# Side-chain requirements of a minibinder against a pyridoxamine 5'-phosphate oxidase domain protein

A surface that mixes aromatic rings, acidic groups and exposed backbone poses a chemical problem: a binder must cover the nonpolar parts while leaving the polar ones with partners or access to water. Such a site was examined on a pyridoxamine 5'-phosphate oxidase N-terminal domain-containing protein from the Terrabacteria group. All structures and effects described here were computed, and may not reflect real binding.

Target sequence: MNAKSDSRKASRPLMPKDYGVPQGEDTLLPWETVEEQLQKERIFWVCTVRPDGRPHTVPLWGAWFNERFYFDGSPETRHVRNLMANPAVSVHLESGEEVVIIEGTGRAVGKPPRELALGLYEIYRGKYAGWPGYEPTPEMWDEGGLYEIVPQRVLAWRNFPSDATRWVFESE

The starting design was a helical, 70-residue minibinder: MNVTKEEMRTIFNALYTTTDLLFGEEKAEKVKEMTNEELVALFKKFMANSAAAAIMSSSEETFRVAKKLS

Binder helix 1 met the target's H56, V58 and E76 to R78. Helix 4 lay across target residues P59 to W61 and D72, and joined helices 3 and 5 around the target loop bearing W131 and P132. Every edit was made in the binder, and each mutant was compared with the parent, the best design up to that point.

## Helix 4 and the surface around target D72

The first mutant combined A51I and I55L. A51 had only grazed target L60 and D72, while I55 rested on target P59. Modelled in complex, the mutant was seemingly a weaker binder. L55 retained P59 and I51 reached target L60, D72, G73 and H79, but binder L22 lost target T77. The branched isoleucine may have crowded a partly polar site, although I55L could also have contributed.

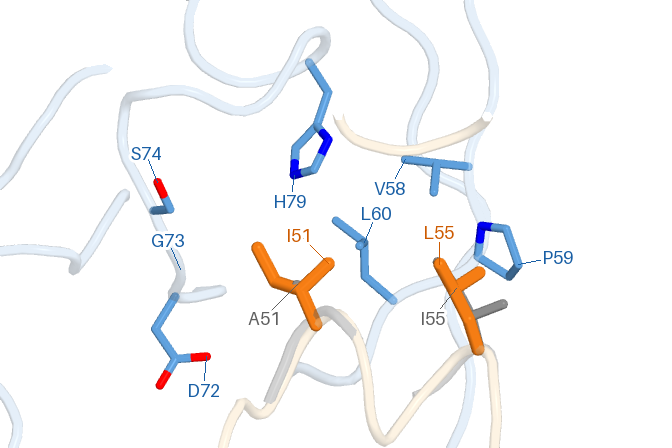
A51I and I55L near target P59, L60, D72, G73 and H79, with old side chains gray, new ones orange and target residues blue. Each close-up shows one of several predicted models, with close polar atoms joined by dashes; the discussion ignores those that don't recur across predictions.

A51E replaced the same lightly engaged alanine with an acid. After this edit, the binder was predicted to gain affinity, and it became the parent. E51 lay against target G73 and hydrogen-bonded to the backbone of target S74. That bond presumably outweighed repulsion from the target's nearby D72.

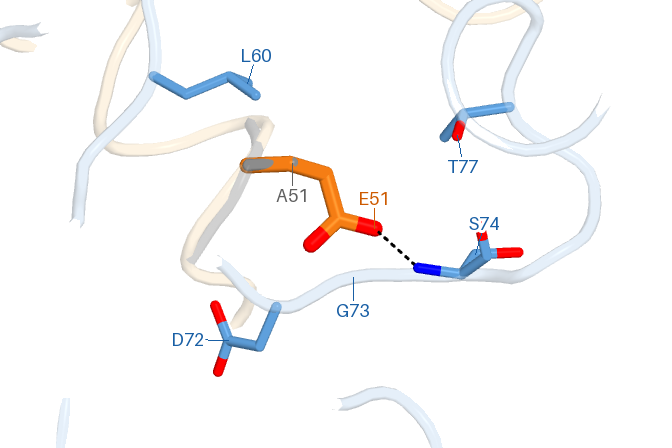
A51E beside target D72, G73 and S74.

S50I removed a serine that touched target W61 and Y134 and hydrogen-bonded to target D72. The computed effect on binding was strongly unfavorable. Isoleucine contacted the same residues but could not make the bond, probably leaving the carboxylate covered without a partner. Binder E51 and S57 gained contacts, while F23 lost target E76 and M47 lost target P132.

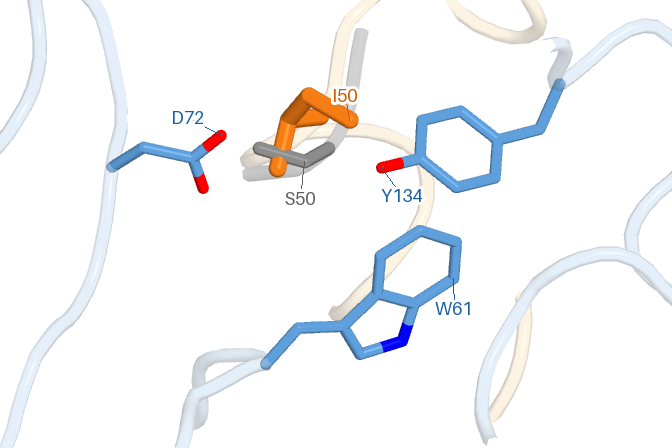
S50I among target W61, D72 and Y134.

## The flanking loops and the strand between them

F23L and M47W altered opposite flanks. F23 had lain against target E76 and T77, while M47 touched target P132 and made a backbone hydrogen bond with target W131. The modelled mutant was apparently a far weaker binder. It could not be placed reliably on the target, so no contacts were available to explain the loss.

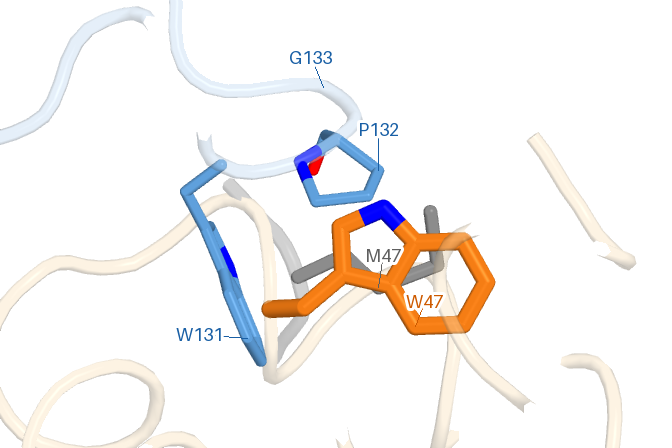
M47W near target W131, P132 and G133.

S50M and A54V enlarged both the serine bonded to target D72 and an alanine seated on target L60 and W61. A large loss of affinity was predicted, and again the binding arrangement was uncertain. Loss of the hydroxyl would be consistent with S50I, but valine may also have been too bulky at position 54.

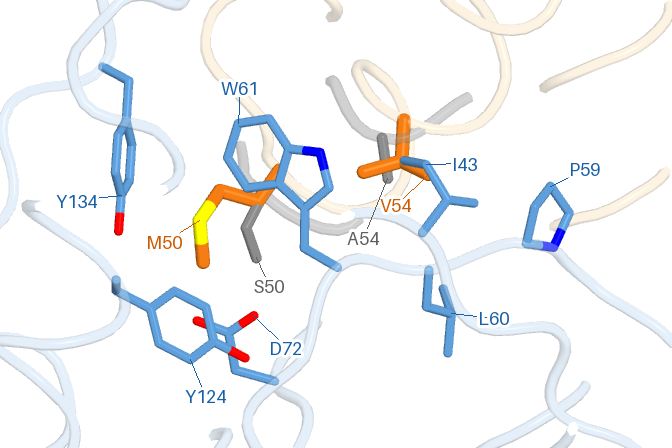
S50M and A54V near target L60, W61, D72 and Y134.

F23W enlarged the ring on target E76 and T77, and was paired with A48L at a position just brushing target G133 and Y134. The computed verdict was unfavorable. L48 settled against G133, but W23 kept only T77, and binder S50 lost Y134. Either larger side chain might have disturbed the fit.

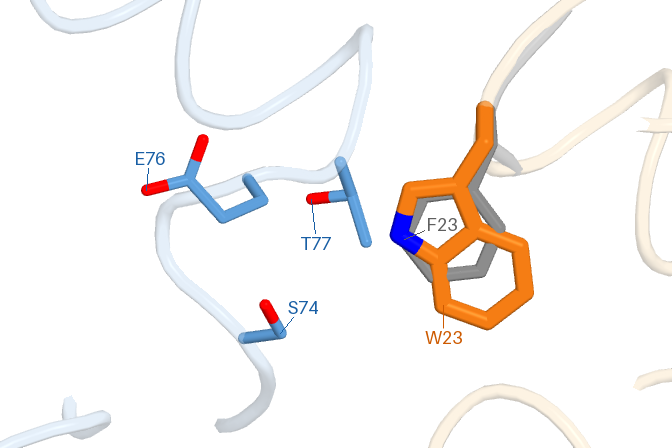
F23W beside target S74, E76 and T77.

F63T and A66F changed helix 5 residues that both lay against target W131 and P132. In the model, this mutant bound much more weakly. F66 kept these partners, whereas T63 kept only W131. Binder M47 shifted its packing from P132 to W131, and M56 lost W131, suggesting that the relocated bulk had disrupted the fit around this loop.

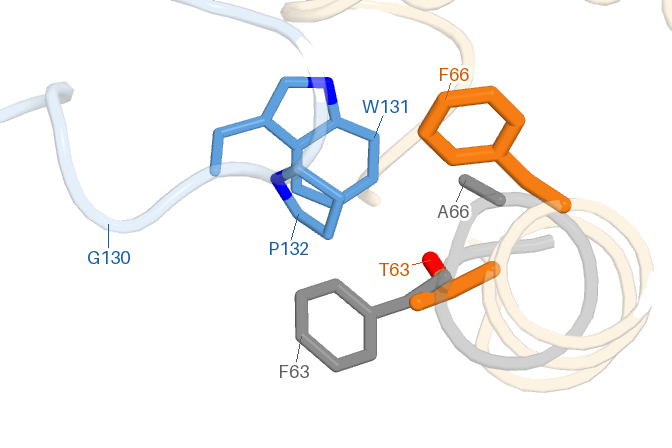
F63T and A66F around target W131 and P132.

E51D shortened the acid that touched target G73 and bonded to the S74 backbone, while K67E reversed the charge of a residue only skimming target P132. Predicted affinity rose, and both edits passed into the parent. D51 preserved the glutamate's contacts without its close approach to target D72, and E67 packed against P132. Reduced repulsion and added packing were both plausible causes, and were not separated.

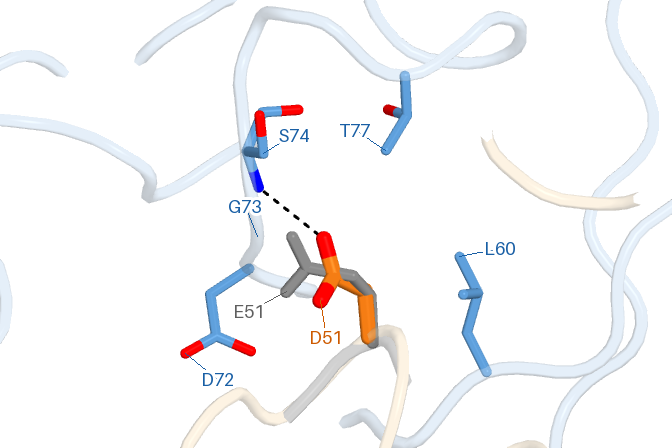
E51D near target D72, G73 and S74.

## Helix 1 and the W131 loop

L22I and M56V introduced β-branched side chains. L22 had touched target T77 and formed a backbone-to-backbone hydrogen bond with target R78, while M56 lay on target W131. The pair was computed to be strongly unfavorable. These contacts persisted and I22 added target H79, although binder S50 lost target Y134. Branching next to the backbone, which helices accommodate poorly, may have been costly at either position.

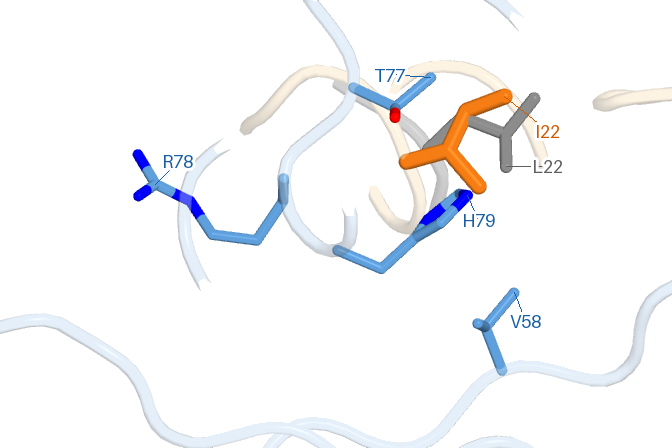
L22I near target T77, R78 and H79.

L22Q alone made the leucine on target T77 polar. The modelled mutant was seemingly a far weaker binder. Both the T77 contact and the backbone bond to target R78 survived, so the contacts did not explain the result. Leucine's nonpolar surface and shape may have mattered here.

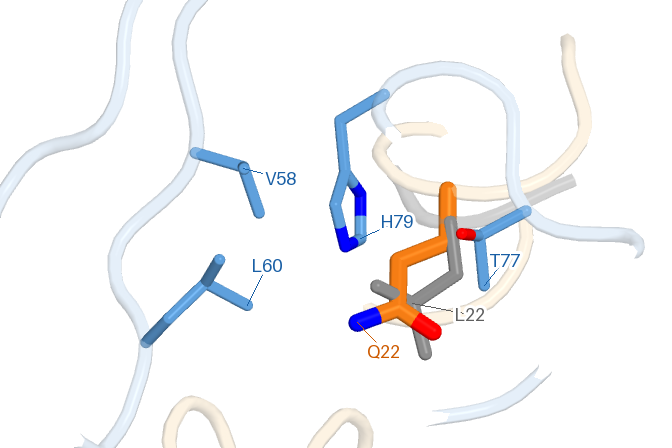
L22Q among target V58, L60, T77 and H79.

M56L and F63K changed residues on target W131, of which F63 also touched target P132. Predicted affinity stayed roughly level with the parent's, so the edits were not kept. Both new side chains met W131, though K63 did not reach P132. Leucine and the aliphatic stem of lysine probably covered the indole adequately.

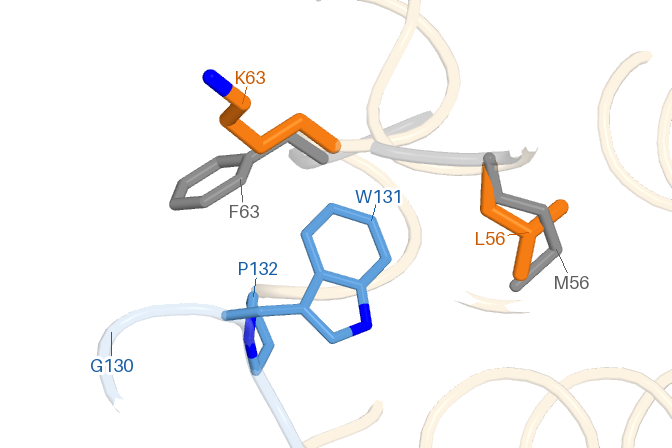
M56L and F63K beside target W131 and P132.

## The edges of the interface

F23Y added a hydroxyl to the ring lying on target E76 and T77. The computed effect was neutral, and the parent stood. Tyrosine kept the same contacts and gained no hydrogen bond to the target, suggesting that the shared ring did the work.

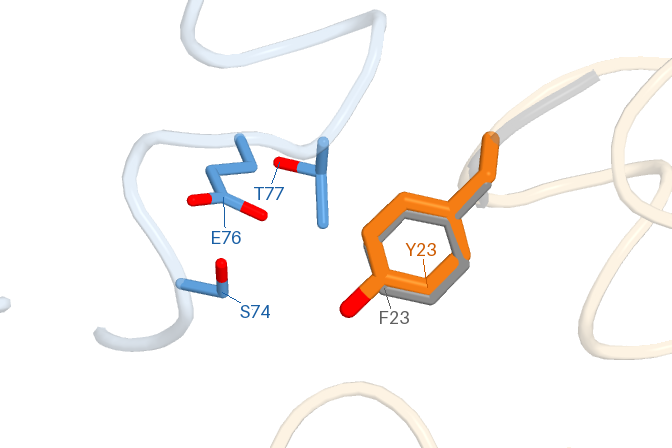
F23Y beside target E76 and T77.

The same F23Y edit was then combined with A48S, at the alanine bordering target G133 and Y134. This mutant appeared no different as a binder in the model and was set aside. Y23 again met target E76 and T77, while S48 remained marginal, so neither hydroxyl seemed to add anything.

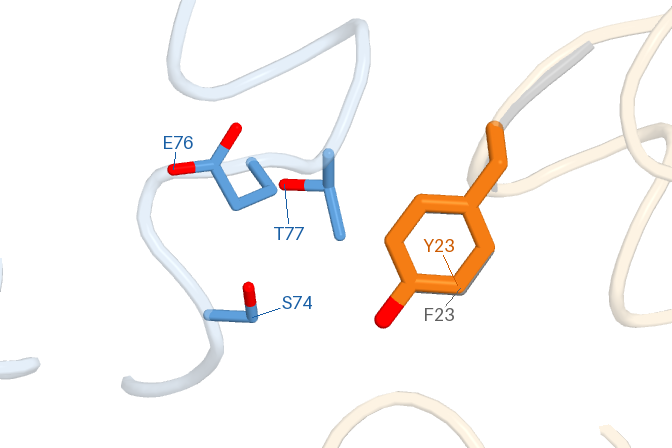
F23Y near target S74, E76 and T77.

A53G removed a methyl group lodged against target W61 and W131. Affinity was predicted to remain about the same, and alanine was retained. Glycine made little contact with either ring, implying that the methyl had contributed only modestly.

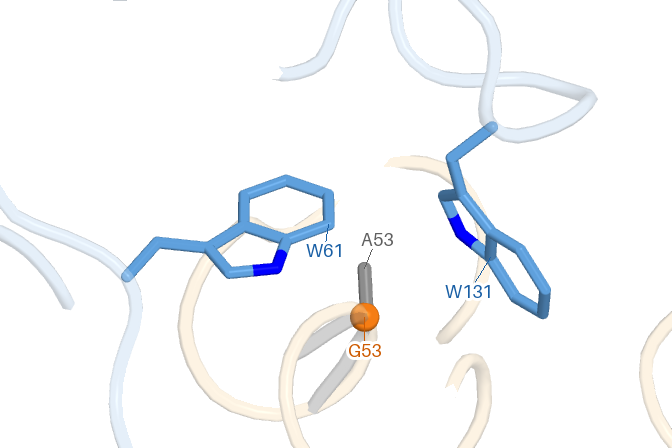
A53G near target W61 and W131.

V3L, at a loop position with no persistent target contact, was paired with A48S beside target G133 and Y134. The computed call was neutral, leaving the parent in place. L3 stayed unengaged and S48 peripheral, which probably accounted for the indifference.

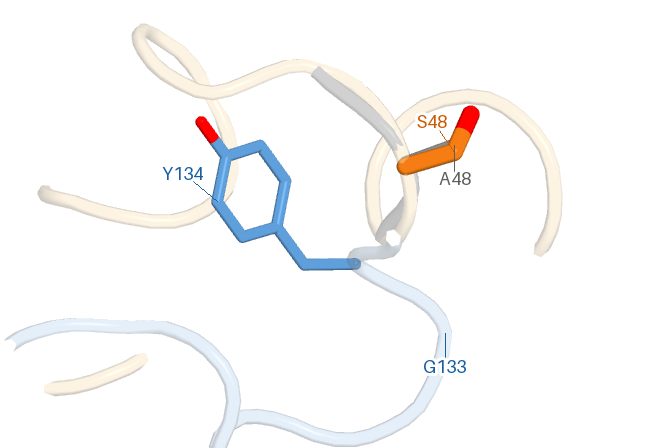
A48S near target G133 and Y134.

N49K put a positive charge on a binder loop residue that lacked any steady target contact. The modelled mutant seemed to bind much like the parent and was not adopted. Lysine likewise found no lasting partner, presumably remaining in solvent.

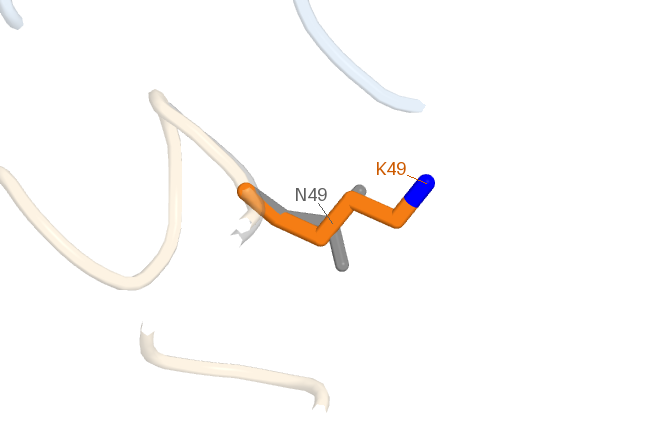
N49K, with no target residue close enough to be drawn.

A48S was also made alone, at the alanine grazing target G133 and Y134. Its predicted affinity was comparable to that of the parent, which was retained. Serine made equally slight contact, suggesting that either small residue fitted.

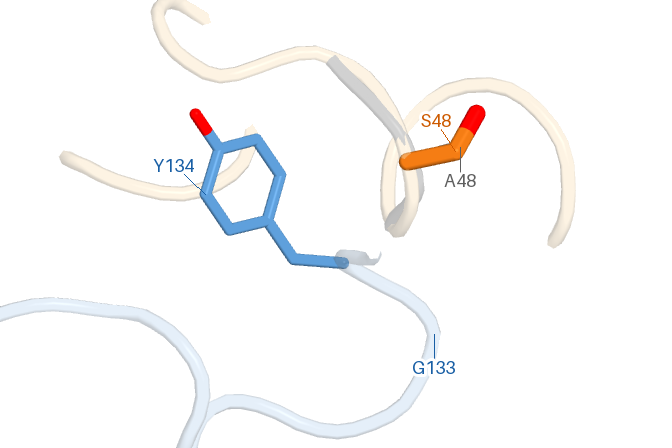
A48S beside target G133 and Y134.

F63K alone replaced the ring against target W131 and P132. The computed effect was neutral, and the edit was not carried forward. Lysine kept only W131, so an aromatic ring at position 63 appeared dispensable. This hinted that the earlier F63T and A66F loss arose from threonine in particular or from the bulk at position 66.

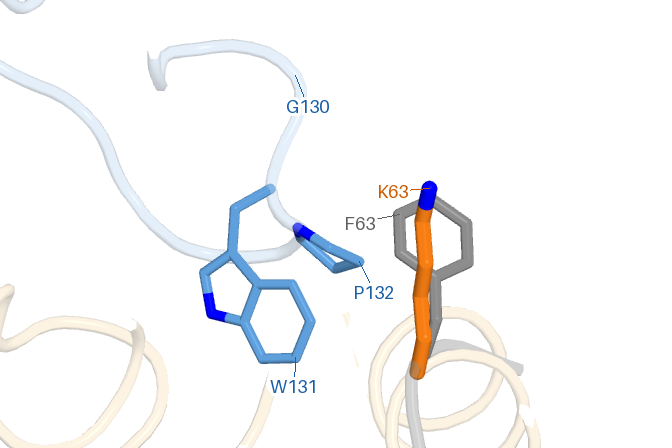
F63K beside target W131 and P132.

## What the target asked of a binder

The best design overall was the E51D and K67E mutant, which differed from the start by A51D and K67E. It was predicted to bind far better than the starting design, with a confidently modelled interface.

Final sequence: MNVTKEEMRTIFNALYTTTDLLFGEEKAEKVKEMTNEELVALFKKFMANSDAAAIMSSSEETFRVAEKLS

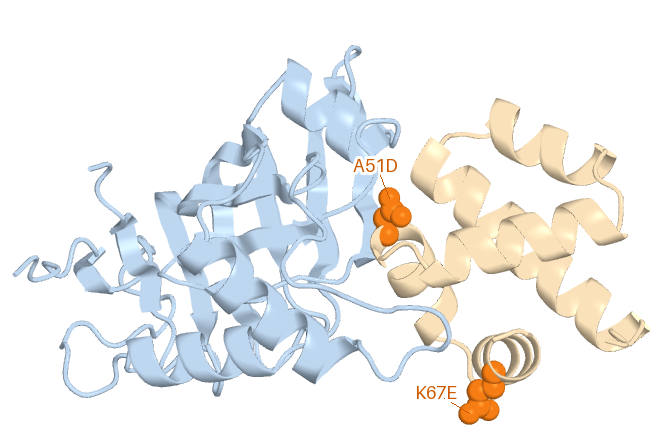
The final complex, with the target pale blue, the binder pale orange and the side chains changed from the start shown as orange spheres.

The predictions favored a polar pair on binder helix 4: serine at position 50 to hydrogen-bond with target D72, and an acid at 51 to engage the target's S74 backbone. Aspartate at 51 did best, though it was tested only alongside E67. On helix 1, the models preferred leucine at 22 against target T77, and accepted phenylalanine or tyrosine at 23. Target W131 was adequately covered by methionine or leucine at 56 and phenylalanine or lysine at 63. Binder L21, M47, A54, I55, S57, A66 and S70 also carried contacts, but their individual requirements were not established. Positions 3, 48, 49 and 53 tolerated the modest changes noted above.

The clearest edits to avoid, by prediction, were a hydrophobic replacement for S50 and glutamine at 22. Added bulk at 23, 47, 48, 54 or 66, isoleucine at 51 and β-branching at 22, 56 or 63 also warranted caution, although each was tested only in combination. Overall, the models favored well-placed hydrogen bonds and compact packing over larger hydrophobic side chains.